Designing a nanobody against a bacterial DUF4160 protein

The target is a bacterial DUF4160 domain-containing protein, or possibly one domain of it: MRKKVRGYILQFTSADHGGRHIHVYRDNHELGVFDLEQGPIRGLDEVWSTELREVIEGFIKELNERGFFRT

The site considered here spans strand, loop and helix residues between Phe34 and Phe69 of the target.

The binder is a 116-residue nanobody, which starts without a reliably modelled binding position: QVQLVESGGGLVQPRGSLRLSCAASGFISSIYLMSWYRQAPGKEREMVSTINKNGRPINYSDSVKGRFTISRDNAKNTVYLHMNSLKPEDTAVYYCNALVFPDGPWGQGTQVTVSS

Predicted structure:
């Protein structure tokens, strides 16, 4: 699932062998990854902000509503 | 549901120290991030620090770097904010917040007052 929110591009991947990640892009650059278990990694932690948290939280809620999380 | 309860606030002299606690209960196995925020009267709520599920600190605001330390005790489902070298500017209500799905809860807040 891929979506544009408030200037960020978010892409969810659920690889069987790589964990569940949200890739985050802005201005044609990857800012980093939000790992659903570890939080922001691969540079996303360095730019973590209230805005980015709100964007990620909203995207996670949408993924849950669409049935991407089974439990 | 996840419930958060902050504690440890109080009145402290400048250069003093406090430890805030944020105890989590409920469906806590889905908690990804825990954050401390603060809000002074008439100001917007600001992020202070964030810690991930594994207990690794993610960030600190520039105003608290070197003075505050976030930590997590997963056995107790509790996140701490160790505040040292306190200044009057640190006076605020401190809130913890958890990023969980479907909803990330907030605690009620704990007052920290730093006076001369």
């Amino acid at each position: 699932m891929r979506k544009k929110v408030r200037g960020y591009i978010l892409q969810f991947t659920s690889a069987d062998h790589g964990g569940r990640h949200i890739h985050v892009y802005r201005d044609n650059h990857e800012l980093g990854v939000f790992d659903l278990e570890q939080g922001p990694i691969r540079g996303l932690d360095e730019v973590w902000s209230t805005e980015l948290r709100e964007v990620i939280e909203g995207f996670i809620k949408e993924l849950n509503e669409r049935g991407f999380f089974r439990t | 549901q996840v419930q958060l309860v902050e504690s440890g606030g109080g009145l402290v002299q400048p250069r003093g120290s406090l430890r805030l606690s944020c105890a989590a209960s409920g469906f806590i196995s889905s908690i990804y991030l825990m954050s401390w925020y603060r809000q002074a009267p008439g100001k917007e709520r600001e992020m202070v620090s964030t810690i991930n599920k594994n207990g690794r600190p993610i960030n600190y605001s520039d105003s608290v770097k070197g003075r505050f330390t976030i930590s997590r005790d997963n056995a107790k489902n509790t996140v701490y904010l160790h505040m040292n070298s306190l200044k009057p500017e640190d006076t605020a209500v401190y809130y913890c917040n958890a990023l969980v799905f479907p909803d990330g809860p907030w605690g009620q807040g704990t007052q920290v007052t730093v006076s001369s």

Numbering runs sequentially along each chain, not by an antibody scheme. Every structure and binding effect below is inferred by computation, and none is measured. Each mutant is compared with the parent sequence, meaning the best design so far.

1. With no starting contacts to go on, how does Lys53→Arg + Asp103→Ser, in CDR2 and CDR3, affect recognition of the target? Predicted recognition looks essentially the same. The binder still has no settled position, and neither edit is kept.

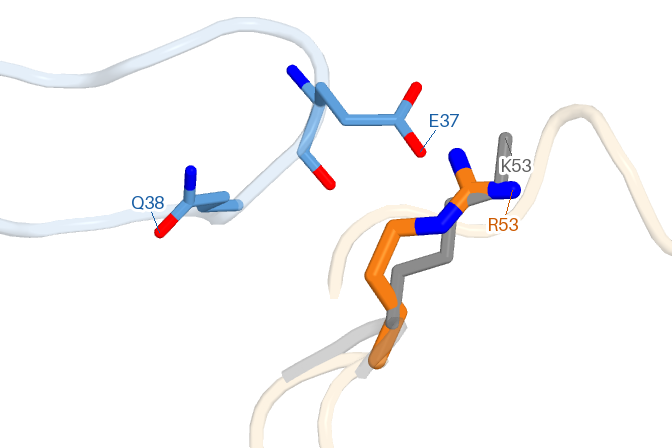
Binder Lys53→Arg, with the old side chain in gray, the new one in orange, and target Glu37 and Gln38 in blue. Throughout, dashed lines are the polar contacts of just the one model drawn; the text follows the consensus of the predictions, so the two can differ.

2. Is Asn54→Arg, at a CDR2 position with no established partner, likely to harm binding? No, it is predicted to be neutral. The added positive charge does not settle the binder on the target, and the parent sequence stands.

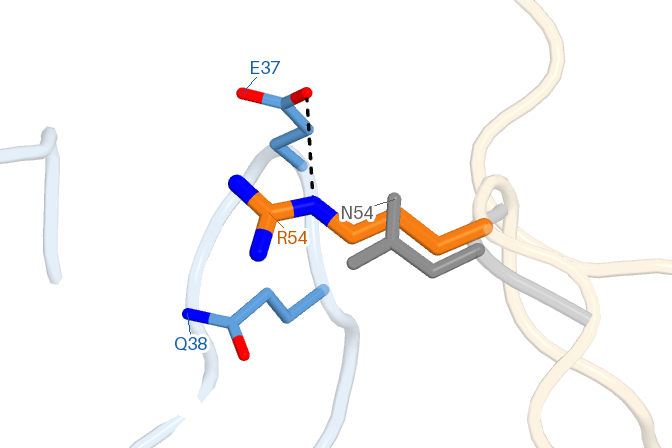
Binder Asn54→Arg with target Glu37 and Gln38.

3. Tyr32→Trp + Ala98→Ile + Phe101→Tyr enlarges one CDR1 and two CDR3 residues, none with assignable contacts: good idea or bad? Bad idea, as predicted binding drops. With no dependable model of the complex, the cause is unclear.

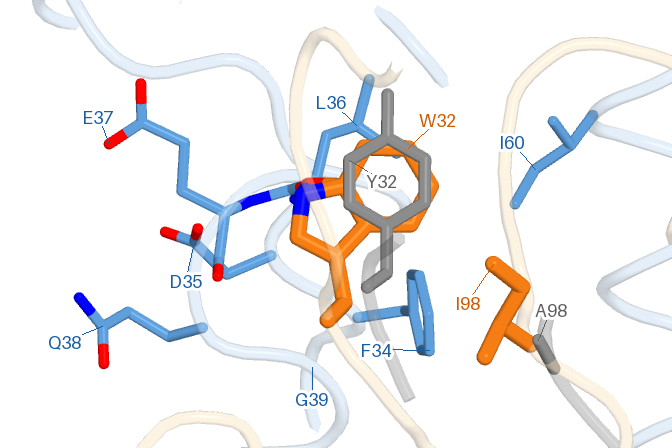
Binder Tyr32→Trp + Ala98→Ile with target Phe34 through Gly39, and Ile60.

4. Judge Phe101→Leu, in the still unplaced CDR3: does binding drop? No, predicted binding climbs sharply, and the edit is kept. The binder now takes a definite position, with its Leu101 against target Ile60, Lys61, Asn64 and Phe69. A branched aliphatic side chain probably fits this partly hydrophobic patch better than a broad, rigid ring.

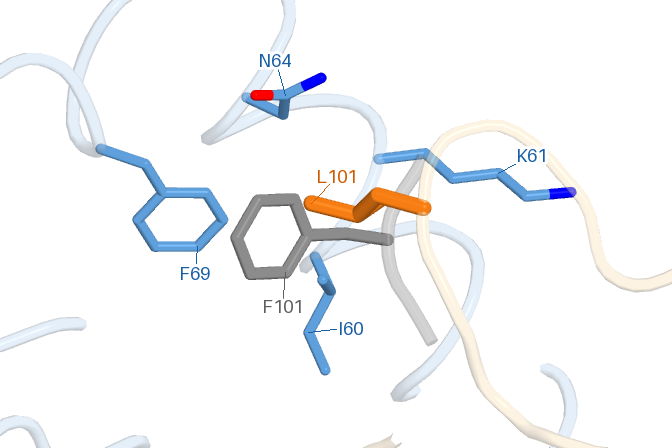
Binder Phe101→Leu with target Ile60, Lys61, Asn64 and Phe69.

5. Binder Tyr32 rests on target Leu36 and Ile60, while binder Asn52 in CDR2 lies against target Gln38 and hydrogen-bonds to its backbone. What does Tyr32→Ile + Asn52→Trp do to recognition? Predicted recognition suffers badly, and the binder can no longer be placed reliably. Tryptophan may be too bulky to reproduce the small amide's backbone bond, though the isoleucine could also contribute.

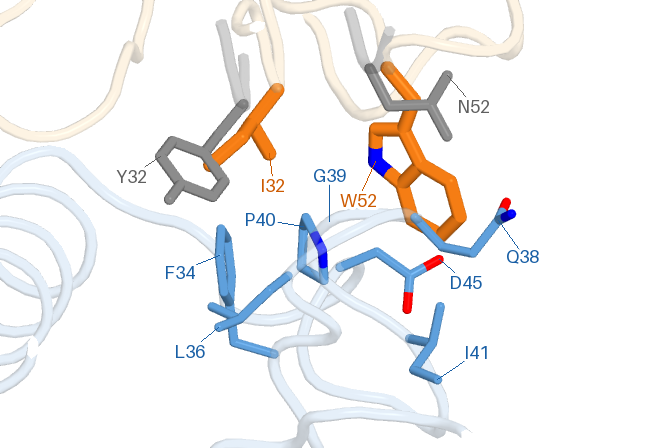
Binder Tyr32→Ile + Asn52→Trp with target Leu36, Gln38, Gly39 and Pro40.

6. Binder Asn54 only grazes target Glu37 and Gln38, and binder Gly104 in CDR3 has no lasting contact. Is Asn54→Arg + Gly104→Ser likely to be harmful? No, it is predicted to be beneficial, and both edits carry forward. Arg54 forms a salt bridge with target Glu37 and leans on Gln38, while Ser104 hydrogen-bonds to target Glu57. Both suit acidic partners, so neither gets sole credit. The same arginine was neutral in mutant 2, perhaps because that binder had no settled position.

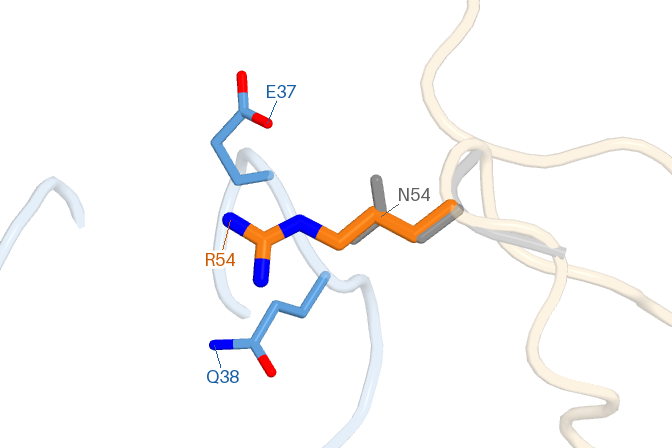
Binder Asn54→Arg with target Glu37 and Gln38.

7. Binder Tyr32 now touches target Leu36, binder Lys53 forms a salt bridge with target Glu37, and binder Val100 in CDR3 has no steady partner. Is Tyr32→Leu + Lys53→Arg + Val100→Thr a good idea or a bad one? A good one: predicted affinity rises, and all three edits are kept. Leu32 reaches target Leu36 and Ile60, Arg53 preserves the salt bridge, and Thr100 brushes target Ile60. Binder Leu101 gives up target Ile60, Lys61 and Asn64 but retains Phe69. Leucine at 32 may suit its two aliphatic partners, although no edit is isolated.

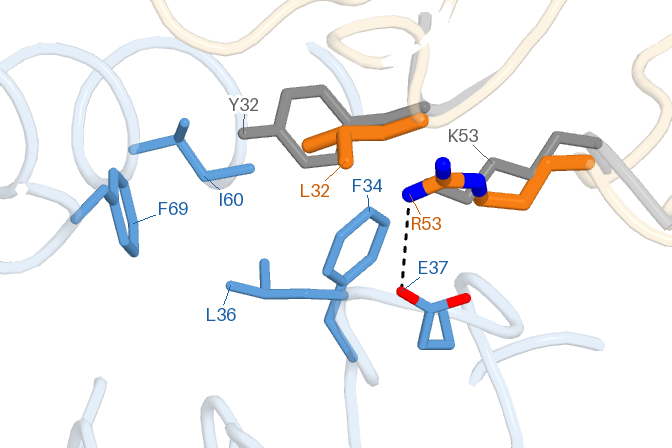
Binder Tyr32→Leu + Lys53→Arg with target Leu36, Glu37 and Ile60.

8. Binder Leu33 in CDR1 nestles among target Phe34, Pro40 and Trp48. Binder Arg54 now simply leans on target Gln38, and binder Ser104 bonds to target Glu57. Judge Leu33→Phe + Arg54→Gln + Ser104→Gly: does binding drop? Yes, predicted binding drops steeply, leaving no trustworthy arrangement of the complex. Phenylalanine may crowd the hydrophobic cluster, but the other edits could share the blame.

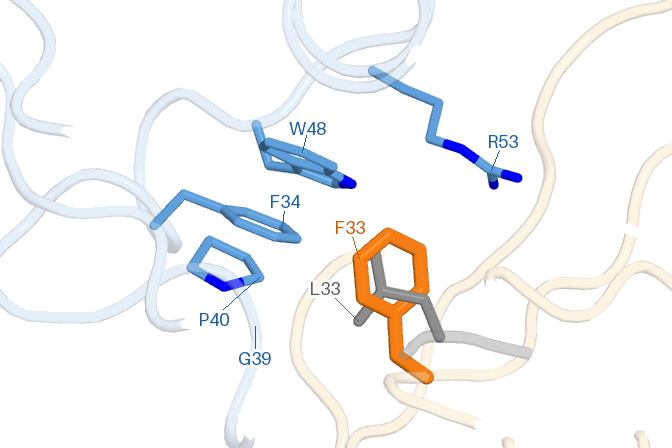
Binder Leu33→Phe with target Phe34, Pro40 and Trp48.

9. How is recognition affected by Arg54→Asn + Ser104→Gly, which reverts the binder residues meeting target Gln38 and Glu57? Predicted recognition suffers greatly. Asn54 only skims target Glu37 and Gln38, while Gly104 bonds to target Glu57 through its backbone. Binder Thr50 and Asn59 gain contacts with target Trp48, but binder Leu32 leaves target Ile60 and binder Asn52 loses its packing against target Gln38. This supports the value of the pair from mutant 6 without separating its members.

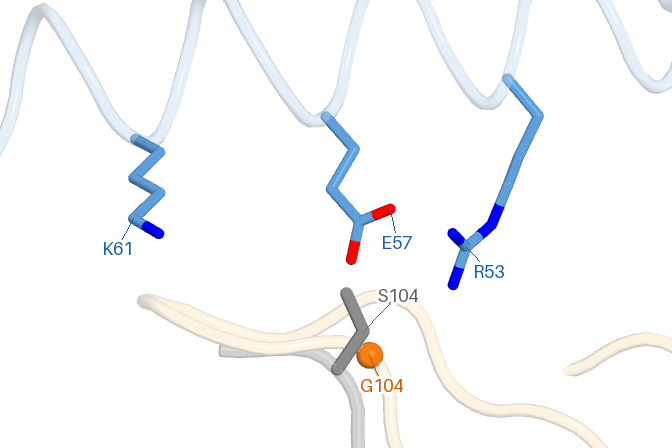
Binder Ser104→Gly with target Arg53, Glu57 and Lys61.

10. Binder Pro102 in CDR3 sits just within reach of target Lys61 and Asn64. Is Pro102→Asp likely to harm binding? No, the prediction is neutral, and the edit is not kept. Both Asp102 and the backbone of binder Leu101 hydrogen-bond to target Asn64. These bonds may do little more than replace bonds to water.

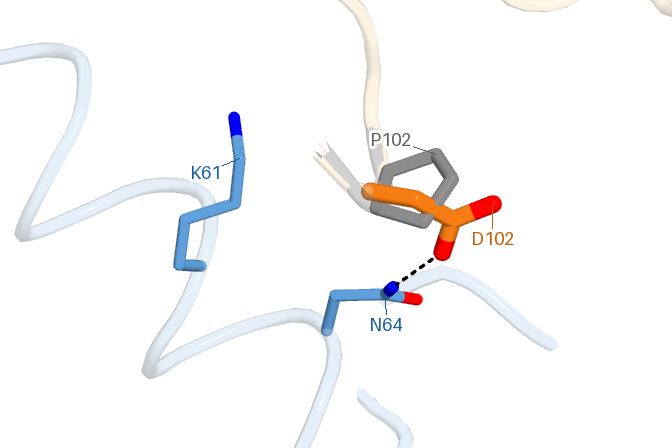
Binder Pro102→Asp with target Lys61 and Asn64.

11. Binder Thr50 in CDR2 lightly touches target Trp48, as binder Thr100 does target Ile60 and binder Pro102 does target Lys61 and Asn64. Thr50→Leu + Thr100→Val + Pro102→Arg: good idea or bad? Bad idea, as predicted binding falls sharply. Leu50 presses on target Trp48, while Val100 and Arg102 remain marginal. Binder framework residues Tyr37 and Arg45 gain contacts, but binder Leu33, Met47 and Arg54 lose target Phe34, Arg53 and Gln38, respectively. The edits may shift the binder away from a better fit.

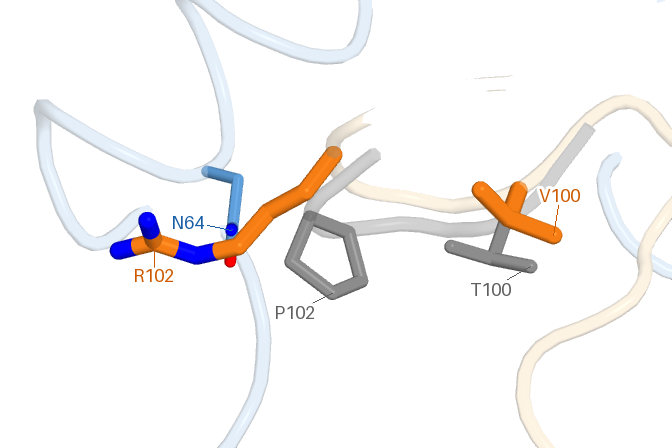
Binder Thr100→Val + Pro102→Arg with target Asn64.

12. Binder Asn52 and Arg54 both hold target Gln38. What is the effect of Asn52→Arg + Arg54→Lys on recognition? Predicted recognition suffers severely. Arg52 bonds to the backbone of target Pro40 and forms a salt bridge with Asp45, while Lys54 finds no stable partner. Binder Leu101 gains target Leu36, and binder Leu32 loses target Ile60. The new salt bridge apparently cannot make up for the lost contacts, notably those with Gln38.

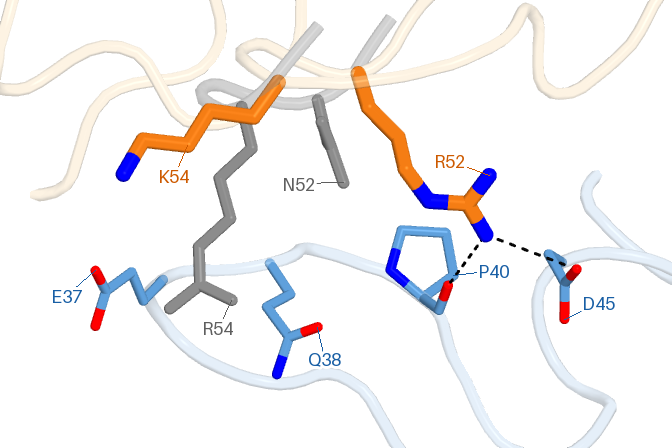
Binder Asn52→Arg + Arg54→Lys with target Glu37, Gln38, Pro40 and Asp45.

13. Judge Thr50→Val, where the binder only brushes target Trp48: does binding drop? Yes, it is predicted to drop. Valine's contact is just as faint, and binder Ile58 comes off target Trp48, although binder Tyr37 and Asn59 gain hydrogen bonds to target Arg53 and the Asp45 backbone, respectively. Since valine and threonine are similar in size, the hydroxyl may help keep CDR2 properly arranged.

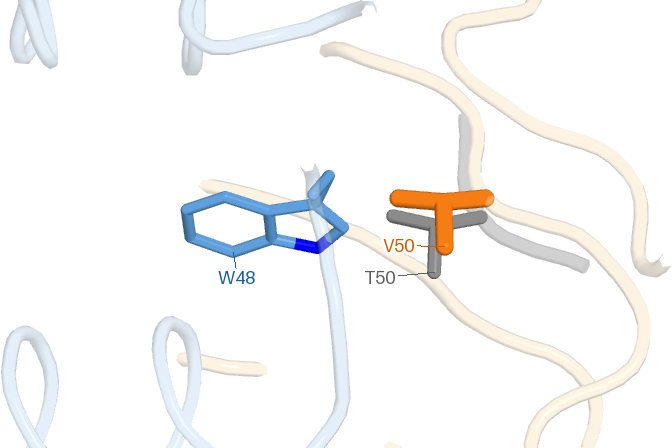
Binder Thr50→Val with target Trp48.

14. Binder Leu33 contacts target Phe34, Pro40 and Trp48, and binder Leu101 contacts target Phe69. Is Leu33→Ala + Leu101→Tyr likely to be harmful? Yes, it is predicted to be very harmful, and the binder's placement becomes uncertain. Alanine probably leaves a cavity, and tyrosine restores a ring where removing one helped in mutant 4. Either could explain the loss.

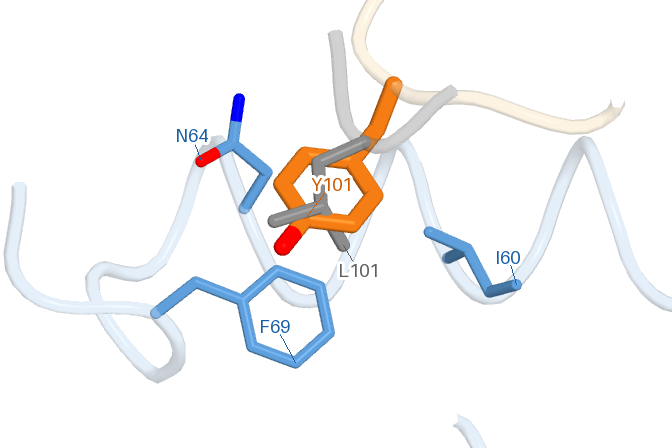
Binder Leu101→Tyr with target Ile60, Asn64 and Phe69.

15. In CDR2, Arg54 meets target Gln38, and Ile58 covers target Pro40, Asp45 and Trp48. In CDR3, Leu99 lies against target Phe34, Arg53 and Glu57. Is Arg54→Tyr + Ile58→Ser + Leu99→Met a good idea? No, predicted binding falls a long way. Tyr54 keeps target Gln38 and hydrogen-bonds to Glu37, but Ser58 loses target Pro40 and Met99 loses target Glu57. Binder Leu32 also loses both its partners. New contacts from binder Tyr37, Thr50 and Asn59 seem unable to offset the thinner hydrophobic packing.

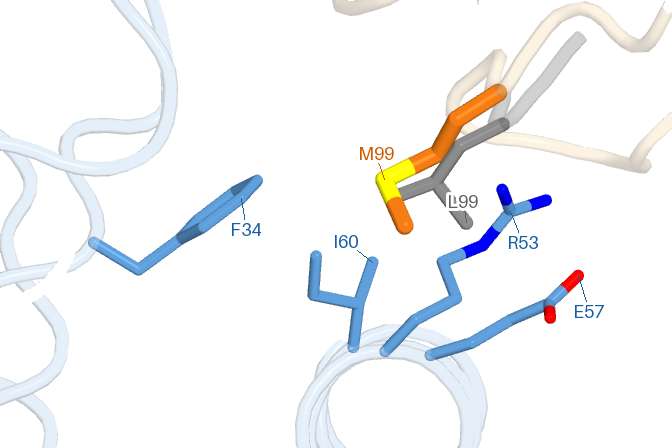
Binder Leu99→Met with target Phe34, Arg53, Glu57 and Ile60.

16. Binder Ser104 hydrogen-bonds to target Glu57. How does Ser104→Ala affect recognition? Predicted recognition looks essentially unchanged, and serine stays. Alanine rests against target Glu57 without the bond, and binder Leu32 slips off target Ile60. The serine hydroxyl therefore appears dispensable.

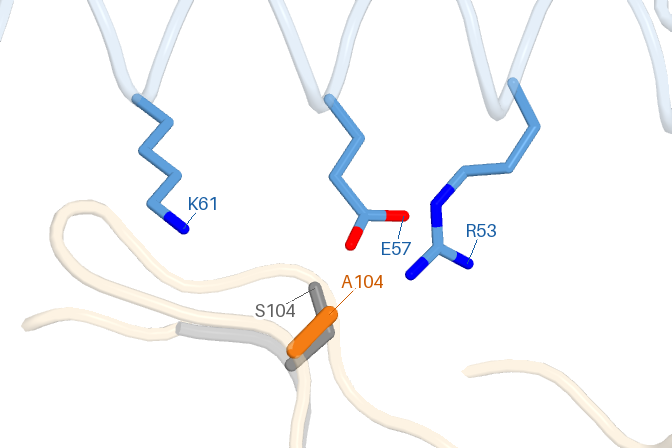
Binder Ser104→Ala with target Arg53, Glu57 and Lys61.

17. Binder Arg53, Leu101 and Ser104 engage target Glu37, Phe69 and Glu57, respectively. Judge Arg53→Lys + Leu101→Gly + Ser104→Gly: does binding drop? Yes, the predicted drop is large. Lys53 keeps the salt bridge and the Gly104 backbone bonds to target Glu57, but Gly101 loses target Phe69 and merely grazes Ile60 and Lys61. The missing leucine is a plausible cause, and two glycines may also make CDR3 too flexible.

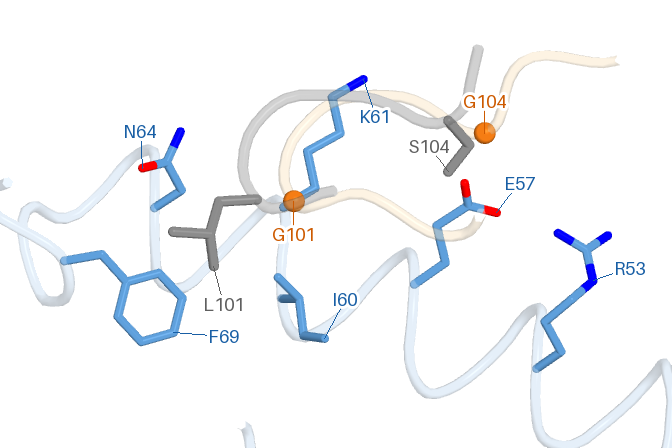
Binder Leu101→Gly + Ser104→Gly with target Glu57, Ile60, Lys61 and Phe69.

18. Binder Ile58 spans target Pro40, Asp45 and Trp48, while binder Ser104 bonds to target Glu57. Is Ile58→Leu + Ser104→Phe likely to harm binding? No, it is predicted to be neutral, so the parent sequence stands. Leu58 loses only target Pro40, and Phe104 spreads over target Glu57, Ile60 and Lys61. Binder Leu32 trades target Ile60 for Glu37 and Gly39, and binder Met47 gains target Thr50. Meanwhile binder Leu33 loses target Phe34, and binder Asn52 loses its hydrogen bond. The gains and losses may cancel.

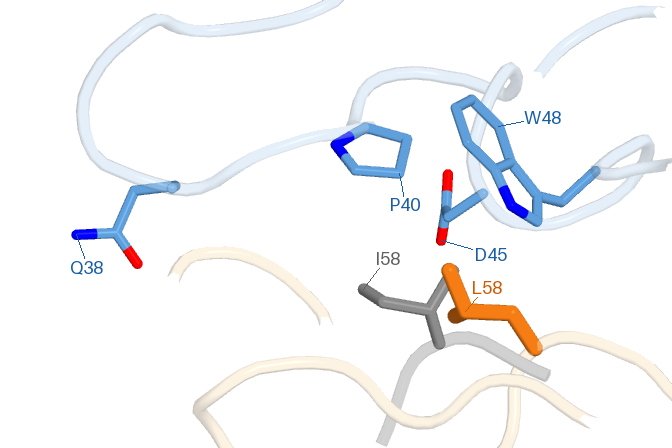
Binder Ile58→Leu with target Pro40, Asp45 and Trp48.

19. Binder Asn52 bonds to the backbone of target Gln38, and binder Leu99 sits against target Phe34, Arg53 and Glu57. Asn52→Tyr + Leu99→Asn: good idea or bad? Bad idea, as predicted binding plunges and no reliable placement remains. A ring may not fit at 52, and a polar amide at 99 is probably a poor partner for target Phe34, but the two effects cannot be separated.

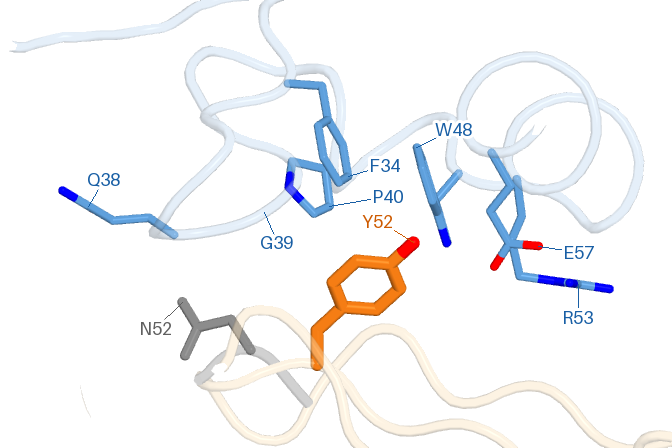
Binder Asn52→Tyr with target Phe34, Gln38, Gly39 and Pro40.

The best design overall is mutant 7, which is confidently placed on the target and predicted to bind far better than the start. It carries Tyr32→Leu + Lys53→Arg + Asn54→Arg + Val100→Thr + Phe101→Leu + Gly104→Ser.

Its sequence is: QVQLVESGGGLVQPRGSLRLSCAASGFISSILLMSWYRQAPGKEREMVSTINRRGRPINYSDSVKGRFTISRDNAKNTVYLHMNSLKPEDTAVYYCNALTLPDSPWGQGTQVTVSS

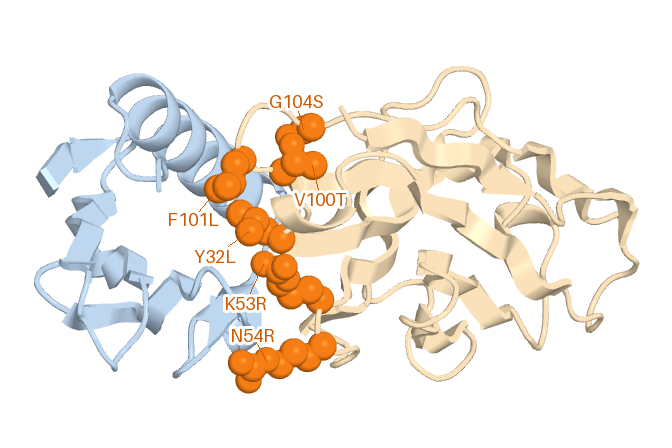
The whole final complex, with the target in pale blue, the binder in pale orange and side chains that differ from the start as orange spheres.

Against this target, the predictions favor medium-sized aliphatic side chains on the hydrophobic surfaces. The clearest case is binder Leu101, beside target Phe69, where a single edit gives a large gain. Binder Leu32 covers target Leu36 and Ile60, while binder Leu33, Ile58 and Leu99 share the surface around target Phe34, Pro40 and Trp48. Binder Met47 rests on target Trp48, Ser49 and Arg53, and binder Asn97 hydrogen-bonds to that arginine, though neither is tested by an edit.

Around target Glu37 and Gln38, the predictions favor a polar CDR2, with a small amide at 52 for the backbone bond, a positive charge at 53 for the salt bridge, and arginine at 54. Threonine is preferred to valine at binder position 50. Binder position 104, facing target Glu57, accepts serine, alanine and, in one combination, phenylalanine.

The predictions argue against rings or glycine at binder position 101, bulky residues at 52, size changes at 33, small polar residues at 58 or 99, and glycine at 104, although most of that evidence comes from combined edits. They also discourage gaining a hydrogen bond or salt bridge at the cost of existing packing.